Designing a minibinder against the tRNA nuclease CdiA-2

Target, CdiA-2 from Burkholderiaceae: MLSTQAQDLVSAYLNAGVSLADANKFAAGLIQTGTTLPSRLAVNGDTELIKVVPRGMFNGDVVTPYSPYFVTRAEFDALAKLPTEQIAAKLGLPAEQAIRGAQMGFDVYSMKPLPGVEPKVFTSQVAPIQQGTYSAPGGAQQVLVPSRNQWTDPNANKIGEIKGIR

Starting binder: MSRRRRAVSRFVSLGIDNKALFELATELTWALFSYENGRLSKRRFKAFVRYLIEELEILLEYAKEQGDEDLIEKVLEALEIVRGA

Structure prediction before any mutation:
């Protein structure tokens, strides 16, 4: 039997139109990205979620708003005080993204709930990552967003940049 | 189940145990749903697919540099899925 948190996450994917088989896979994968089980985060009309993207990942028509990983404004403010290597490490970014973000910096986007909805989102603490010789501790408080249908488009709202070390 | 949705499901299965691949699988899934629901134009969906191939190629080079044979195999399979769909 799945935990209540896991069942709630699967349900969020089902409501977004994902098949049961894929919803189970997505939930399992998202649970593995954190050291804590995902728990619901309360959302209201003032909630702002921030997406931190290594600079230069997009050079044309699409920054992908579709990955599930965001942070709150408060968590972003804390992360933004850190050197870019530490930002990437706390966010548990895959090695190639972490190297890029450390060197080139980050672009910062935001999204807010559409009027009149209460989207289901979840929070967990980012797990450590190991990729070959690269490792990072994680530890940031991430917000997992199973469906973007109830949010504004983050691509339409770039709010800043973080300079890289280079 | 459409051919594209089956291809996406195969991609997701490859990525369960690898965060970089899982992240890309999640992105592909929601881009496809957005395209099917009329929220993403055909032009922008094609642009997303080009981006995805580029990111997979970057990941492949990293995997080769690290000698990560399991990741190399999975990324090559993901590329076949994306290019064949």
């Amino acid at each position: 039997m799945l935990s209540t948190q896991a069942q709630d996450l699967v349900s969020a994917y089902l409501n977004a139109g994902v098949s049961l088989a894929d919803a189970n896979k997505f939930a399992a994968g998202l649970i593995q990205t954190g050291t804590t089980l995902p728990s619901r985060l309360a959302v209201n009309g003032d909630t702002e979620l921030i997406k931190v993207v290594p600079r230069g990942m997009f050079n044309g028509d699409v920054v992908t708003p579709y990955s599930p990983y965001f942070v709150t404004r408060a968590e972003f403010d804390a992360l933004a005080k850190l050197p870019t290597e530490q930002i990437a490490a706390k966010l548990g970014l895959p090695a190639e993204q972490a190297i890029r973000g450390a060197q080139m910096g980050f672009d910062v986007y935001s999204m807010k709930p559409l009027p009149g909805v209460e989207p289901k989102v979840f929070t967990s603490q980012v797990a450590p990552i190991q990729q070959g010789t690269y490792s990072a501790p994680g530890g940031a408080q991430q917000v997992l967003v199973p469906s973007r249908n109830q949010w504004t488009d983050p691509n339409a709202n770039k709010i800043g940049e973080i300079k890289g070390i280079r | 189940m459409s051919r594209r949705r089956r291809a996406v499901s195969r991609f997701v299965s490859l990525g369960i145990d690898n965060k970089a691949l899982f992240e890309l699988a999640t992105e592909l899934t929601w881009a496809l749903f957005s395209y099917e629901n009329g929220r993403l134009s055909k032009r922008r969906f094609k642009a997303f697919v080009r981006y995805l191939i580029e990111e997979l190629e970057i990941l492949l080079e990293y995997a080769k540099e690290q000698g990560d044979e399991d990741l190399i195999e999975k990324v090559l399979e993901a590329l076949e899925i994306v290019r064949g769909a």

The site combines hydrophobic target residues, including Val18, Phe26 and Pro94, with a loop around Tyr66 and charged residues such as Lys25, Glu96 and Arg100. The 85-residue binder meets it with three helices. All structures and outcomes here are computed predictions, unverified by measurement. Each design is built from, and compared with, the best so far, called the reference.

Claim: replacing binder Phe33 with Met and Glu55 with Asp improves predicted binding. Agree or disagree?

Prediction: Disagree; it binds worse. On helix 2, Met33 keeps the contact with target Val18 but loses Gly17. On helix 3, the shorter Asp55 gives up the salt bridge to target Arg100. Either loss could be responsible.

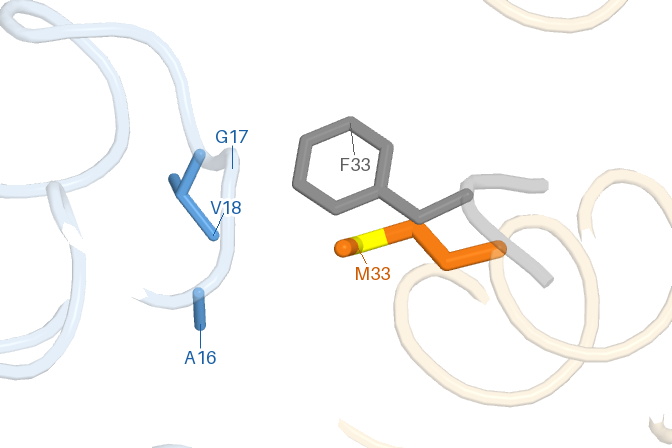
Phe33 to Met beside target Gly17 and Val18, with the old side chain gray, the new one orange and target residues blue. Each close-up shows one of several predicted models, with close polar atoms joined by dashes; the discussion ignores those that don't recur across predictions.

Are Val12 to Tyr and Ala20 to Lys bad news for modelled binding?

Prediction: Yes, very bad news. In the reference, Val12 on helix 1 rests against target Lys25 and Phe26, and Ala20 on helix 2 against target Pro94. The larger side chains may not fit, but this design cannot be placed reliably, so its contacts are unknown.

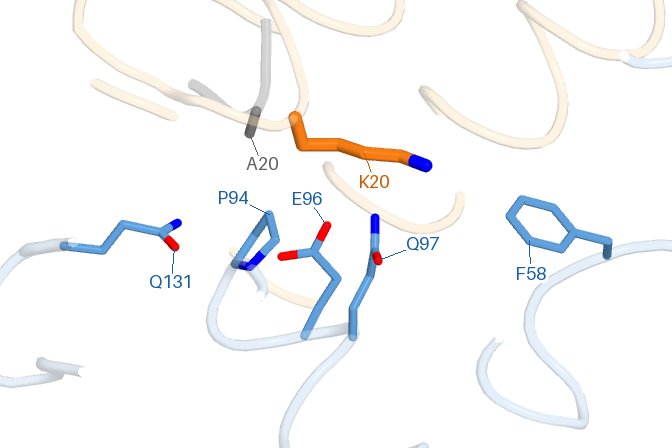
Ala20 to Lys, with target Pro94, Glu96 and Gln97.

Is Thr29 to Ile with Tyr62 to Asn an upgrade or a downgrade?

Prediction: A downgrade. Position 29 on helix 2 touches target Phe26 either way. On helix 3, Tyr62 lies against target Ala95 and hydrogen-bonds to the Gln131 backbone, whereas Asn62 only grazes Glu96. Binder Glu23, Arg44 and Phe48 also lose contacts. Removing the ring is a plausible cause, though it is not tested alone.

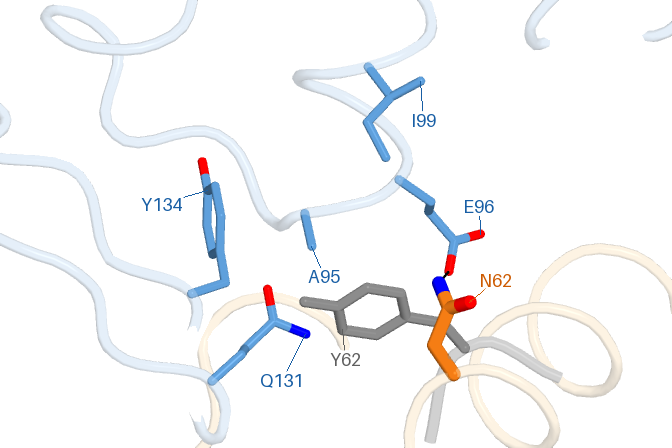
Tyr62 to Asn, with target Ala95, Glu96 and Gln131.

Is Ile16 to Ser with Ala31 to Met an improvement over the reference?

Prediction: No, a step backward. In a binder loop, Ile16 leans on target Lys25, while the small, polar serine merely brushes Gln32. On helix 2, Ala31 touches target Tyr66, but methionine finds no stable partner. Both replacements remove packing, and either may matter.

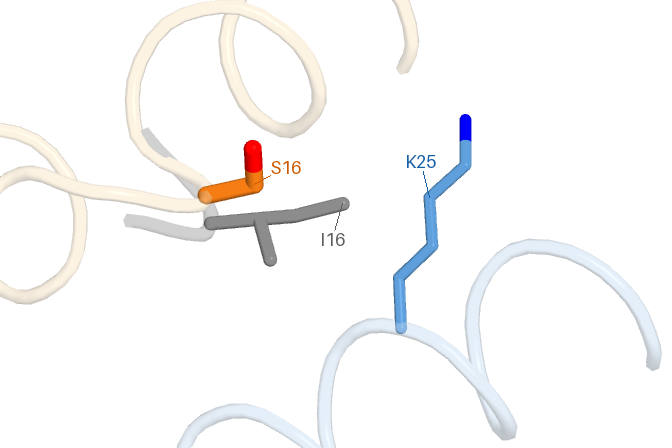
Ile16 to Ser, with target Lys25.

Does Phe22 to Asn bring about stronger computed binding?

Prediction: No, binding weakens. Phe22 on helix 2 nestles against target Phe26, Gly29 and Leu30, and asparagine keeps only Gly29. Binder Arg44 and Phe48 lose contacts too. In this setting, the amide apparently gives up hydrophobic packing without finding a hydrogen bond in return.

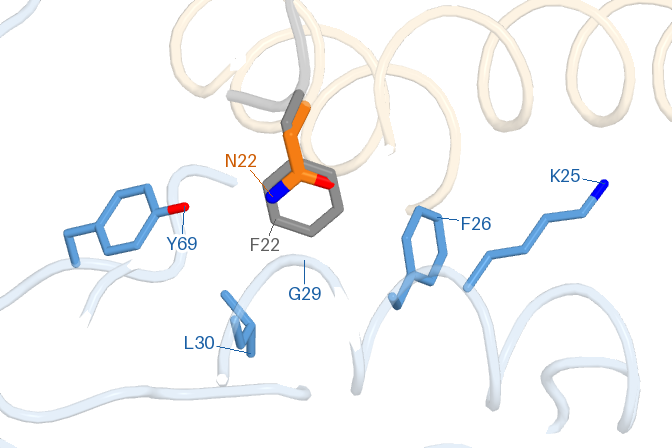
Phe22 to Asn, with target Phe26, Gly29 and Leu30.

Should we expect Phe48 to Val to boost binding?

Prediction: Yes, a boost is likely. Phe48 on helix 3 touches target Thr64, while valine makes no lasting target contact. However, binder Glu27 gains a hydrogen bond to the backbone of target Ser67, so removing the ring may let the binder settle better against this loop. Val48 joins the reference.

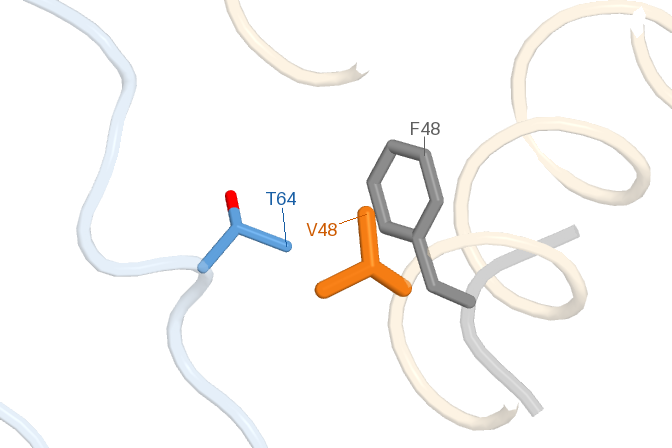
Phe48 to Val, with target Thr64.

Claim: Tyr51 to Trp with Ile58 to Arg gives a better predicted binder. Agree or disagree?

Prediction: Agree, it binds better. Both sit on helix 3. Trp51 keeps target Met57 and Phe58, trades Thr64 for Val62, and adds a hydrogen bond to the Met57 backbone, for which its ring NH is a suitable donor. Arg58 gives up isoleucine's packing against target Glu96 and approaches the like-charged Arg100. Tryptophan's contacts look more helpful, but the credit cannot be divided. Both are carried forward.

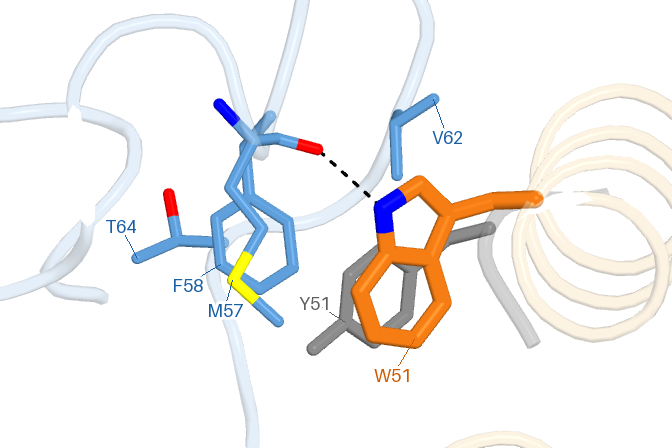
Tyr51 to Trp, with target Met57, Phe58, Val62 and Thr64.

Is Arg58 to His bad news for modelled binding?

Prediction: Yes, it is. Histidine removes the apparent repulsion with target Arg100, yet scarcely reaches that residue or Glu96. Elsewhere, binder Lys19 loses packing, and Ser34 and Gln66 lose hydrogen bonds. Arginine's length or charge may suit a spot near acidic Glu96 better than the neighboring positive charge suggests.

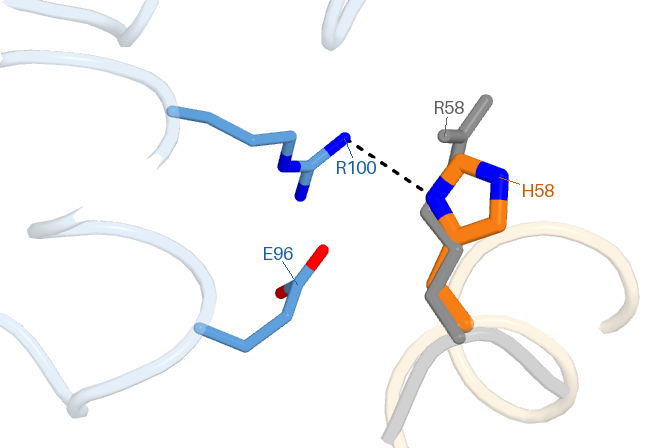
Arg58 to His, with target Glu96 and Arg100.

Is Gln66 to Glu an upgrade or a downgrade?

Prediction: Neither; a sideways move. On helix 3, glutamate still hydrogen-bonds to target Thr133 but loses glutamine's bond to its backbone. That bond seems to matter little by itself, and Gln66 stays.

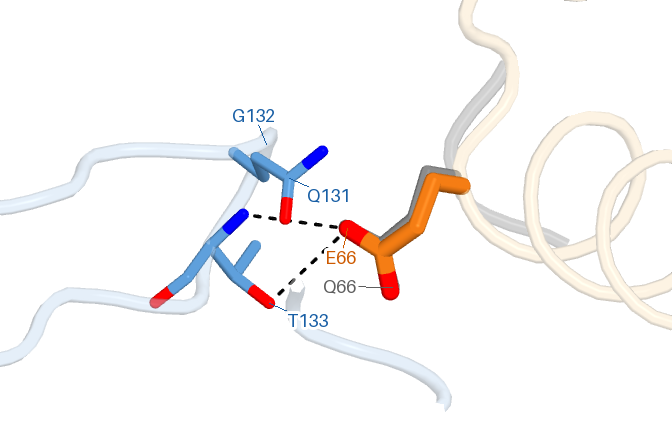
Gln66 to Glu, with target Gly132 and Thr133.

Is Glu27 to Trp with Glu55 to Trp an improvement over the reference?

Prediction: No, a step backward. Both rings find packing, Trp27 against target Met57, Phe58, Tyr66 and Ser67, and Trp55 against Met57, Glu96, Gln97 and Arg100. But helix 2 loses Glu27's hydrogen bonds to the target backbone at Tyr66 and Ser67, and helix 3 loses Glu55's salt bridge. Extra bulk appears a poor substitute for these polar interactions.

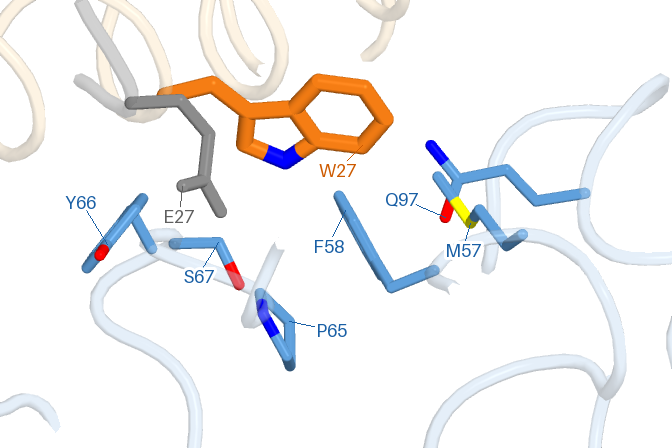
Glu27 to Trp, with target Met57, Phe58, Tyr66 and Ser67.

Does Thr26 to His bring about stronger computed binding?

Prediction: Yes, stronger binding results. Thr26 on helix 2 touches only target Pro68. Histidine keeps that contact, reaches target Tyr13 and Phe26, and hydrogen-bonds to Tyr13 and the Tyr66 backbone. A polar ring seems well matched to this mix of aromatic surfaces and bonding partners. His26 is kept.

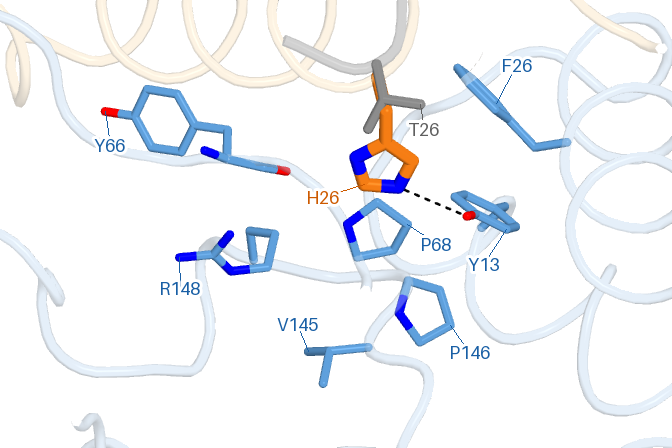
Thr26 to His, with target Tyr13, Phe26, Tyr66 and Pro68.

Should we expect Ala20 to Val to boost binding?

Prediction: No, expect a steep decline. Valine still meets target Pro94, but binder Lys19 loses target Thr33 and Tyr69, and binder Gln66 loses its bond to the Thr133 backbone. The branched side chain probably wedges a tight spot open, which would also fit the earlier design containing Lys20.

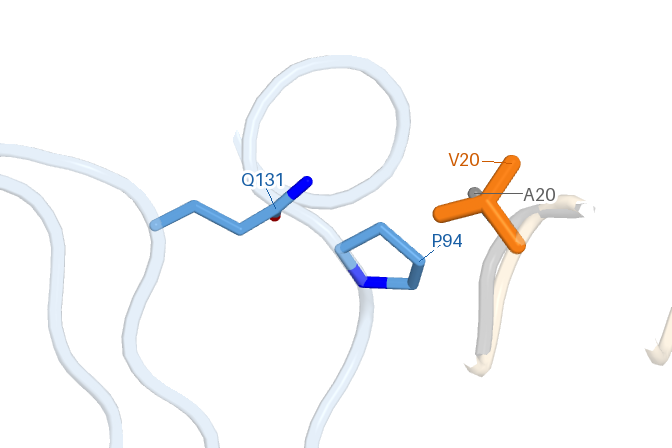
Ala20 to Val, with target Pro94 and Gln131.

Claim: Leu40 to Ile with Val48 to Met gives a better predicted binder. Agree or disagree?

Prediction: Disagree; it is about equal. Binder loop position 40 only skims target Tyr66 either way. Val48 hardly reaches target Val63, while Met48 lies against Val63, Thr64 and Tyr66. Flexible methionine may fit more easily than phenylalanine, but the added contacts bring no evident gain. Neither replacement is kept.

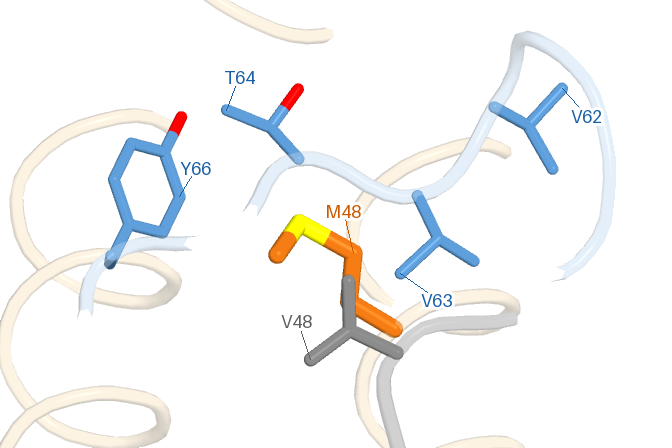
Val48 to Met, with target Val63, Thr64 and Tyr66.

Is Val12 to Ile with Phe22 to Asn an upgrade or a downgrade?

Prediction: An upgrade. Ile12 retains target Lys25 and Phe26 and adds Asp22. Asn22 again sacrifices hydrophobic packing, but now hydrogen-bonds to target Tyr69. Binder Lys19 and Glu23 gain bonds to the target's Leu91 backbone and Ser67, respectively, although His26 loses its backbone bond. Since Asn22 alone fares worse in the starting binder, this result may depend on Ile12 or on intervening replacements such as His26. Ile12 and Asn22 enter the reference.

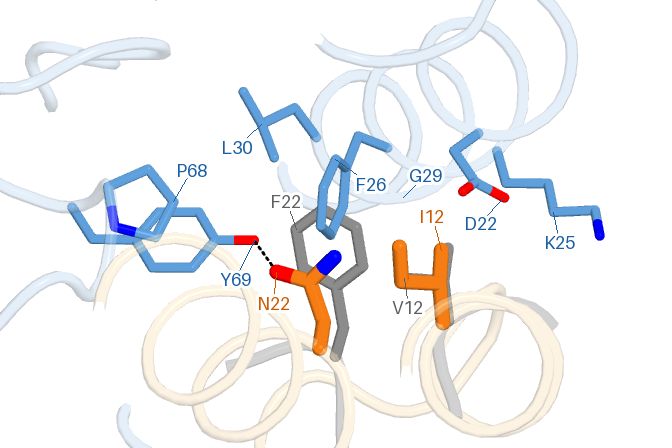
Phe22 to Asn and Val12 to Ile, with target Asp22, Lys25, Phe26 and Tyr69.

Is Tyr62 to Trp an improvement over the reference?

Prediction: No, it is on par. Tryptophan keeps target Ala95 and Glu96 and adds Ile99 and Tyr134, but loses the hydrogen bond to the Gln131 backbone. The gain and loss may cancel, and Tyr62 stays.

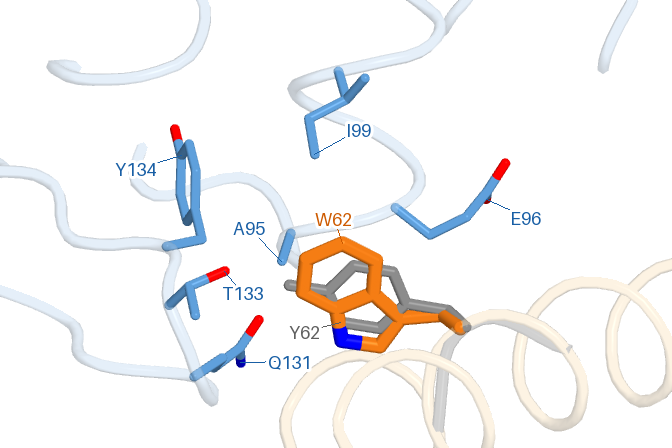
Tyr62 to Trp, with target Ala95, Ile99, Gln131 and Tyr134.

The best design combines Val12 to Ile, Phe22 to Asn, Thr26 to His, Phe48 to Val, Tyr51 to Trp and Ile58 to Arg. It is predicted to bind far better than the start, with a confidently modelled interface.

Final binder: MSRRRRAVSRFISLGIDNKALNELAHELTWALFSYENGRLSKRRFKAVVRWLIEELERLLEYAKEQGDEDLIEKVLEALEIVRGA

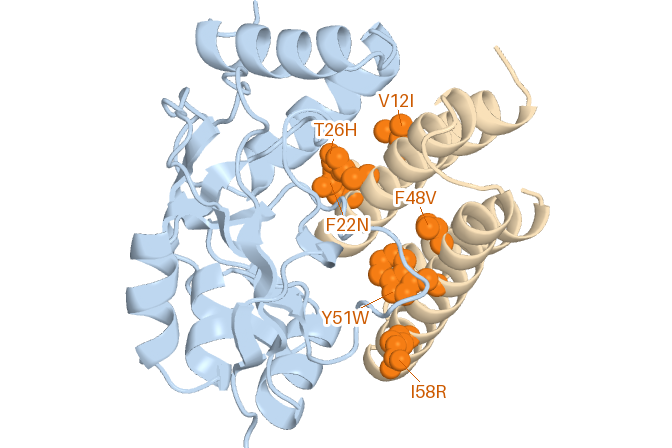
The final complex, with the target pale blue, the binder pale orange and side chains that differ from the start as orange spheres.

The predictions favor an interface centered on binder helix 2. It wants a small alanine at 20 against target Pro94, a polar ring at 26 beside target Tyr13, and hydrogen bonding from Lys19, Glu23 and Glu27. Binder Trp30 and Phe33 cover the patch around target Val18. Asn22 is favored only in the later setting, where it reaches target Tyr69.

On the flanks, the favored designs place aliphatic side chains at 12 and 16 against target Lys25, tryptophan at 51 by target Met57, Glu55 and Arg58 near target Arg100, and an aromatic ring at 62 over target Ala95. The predictions argue against enlarging position 20, placing phenylalanine at 48 or histidine at 58 and, less certainly, giving up the glutamates at 27 and 55.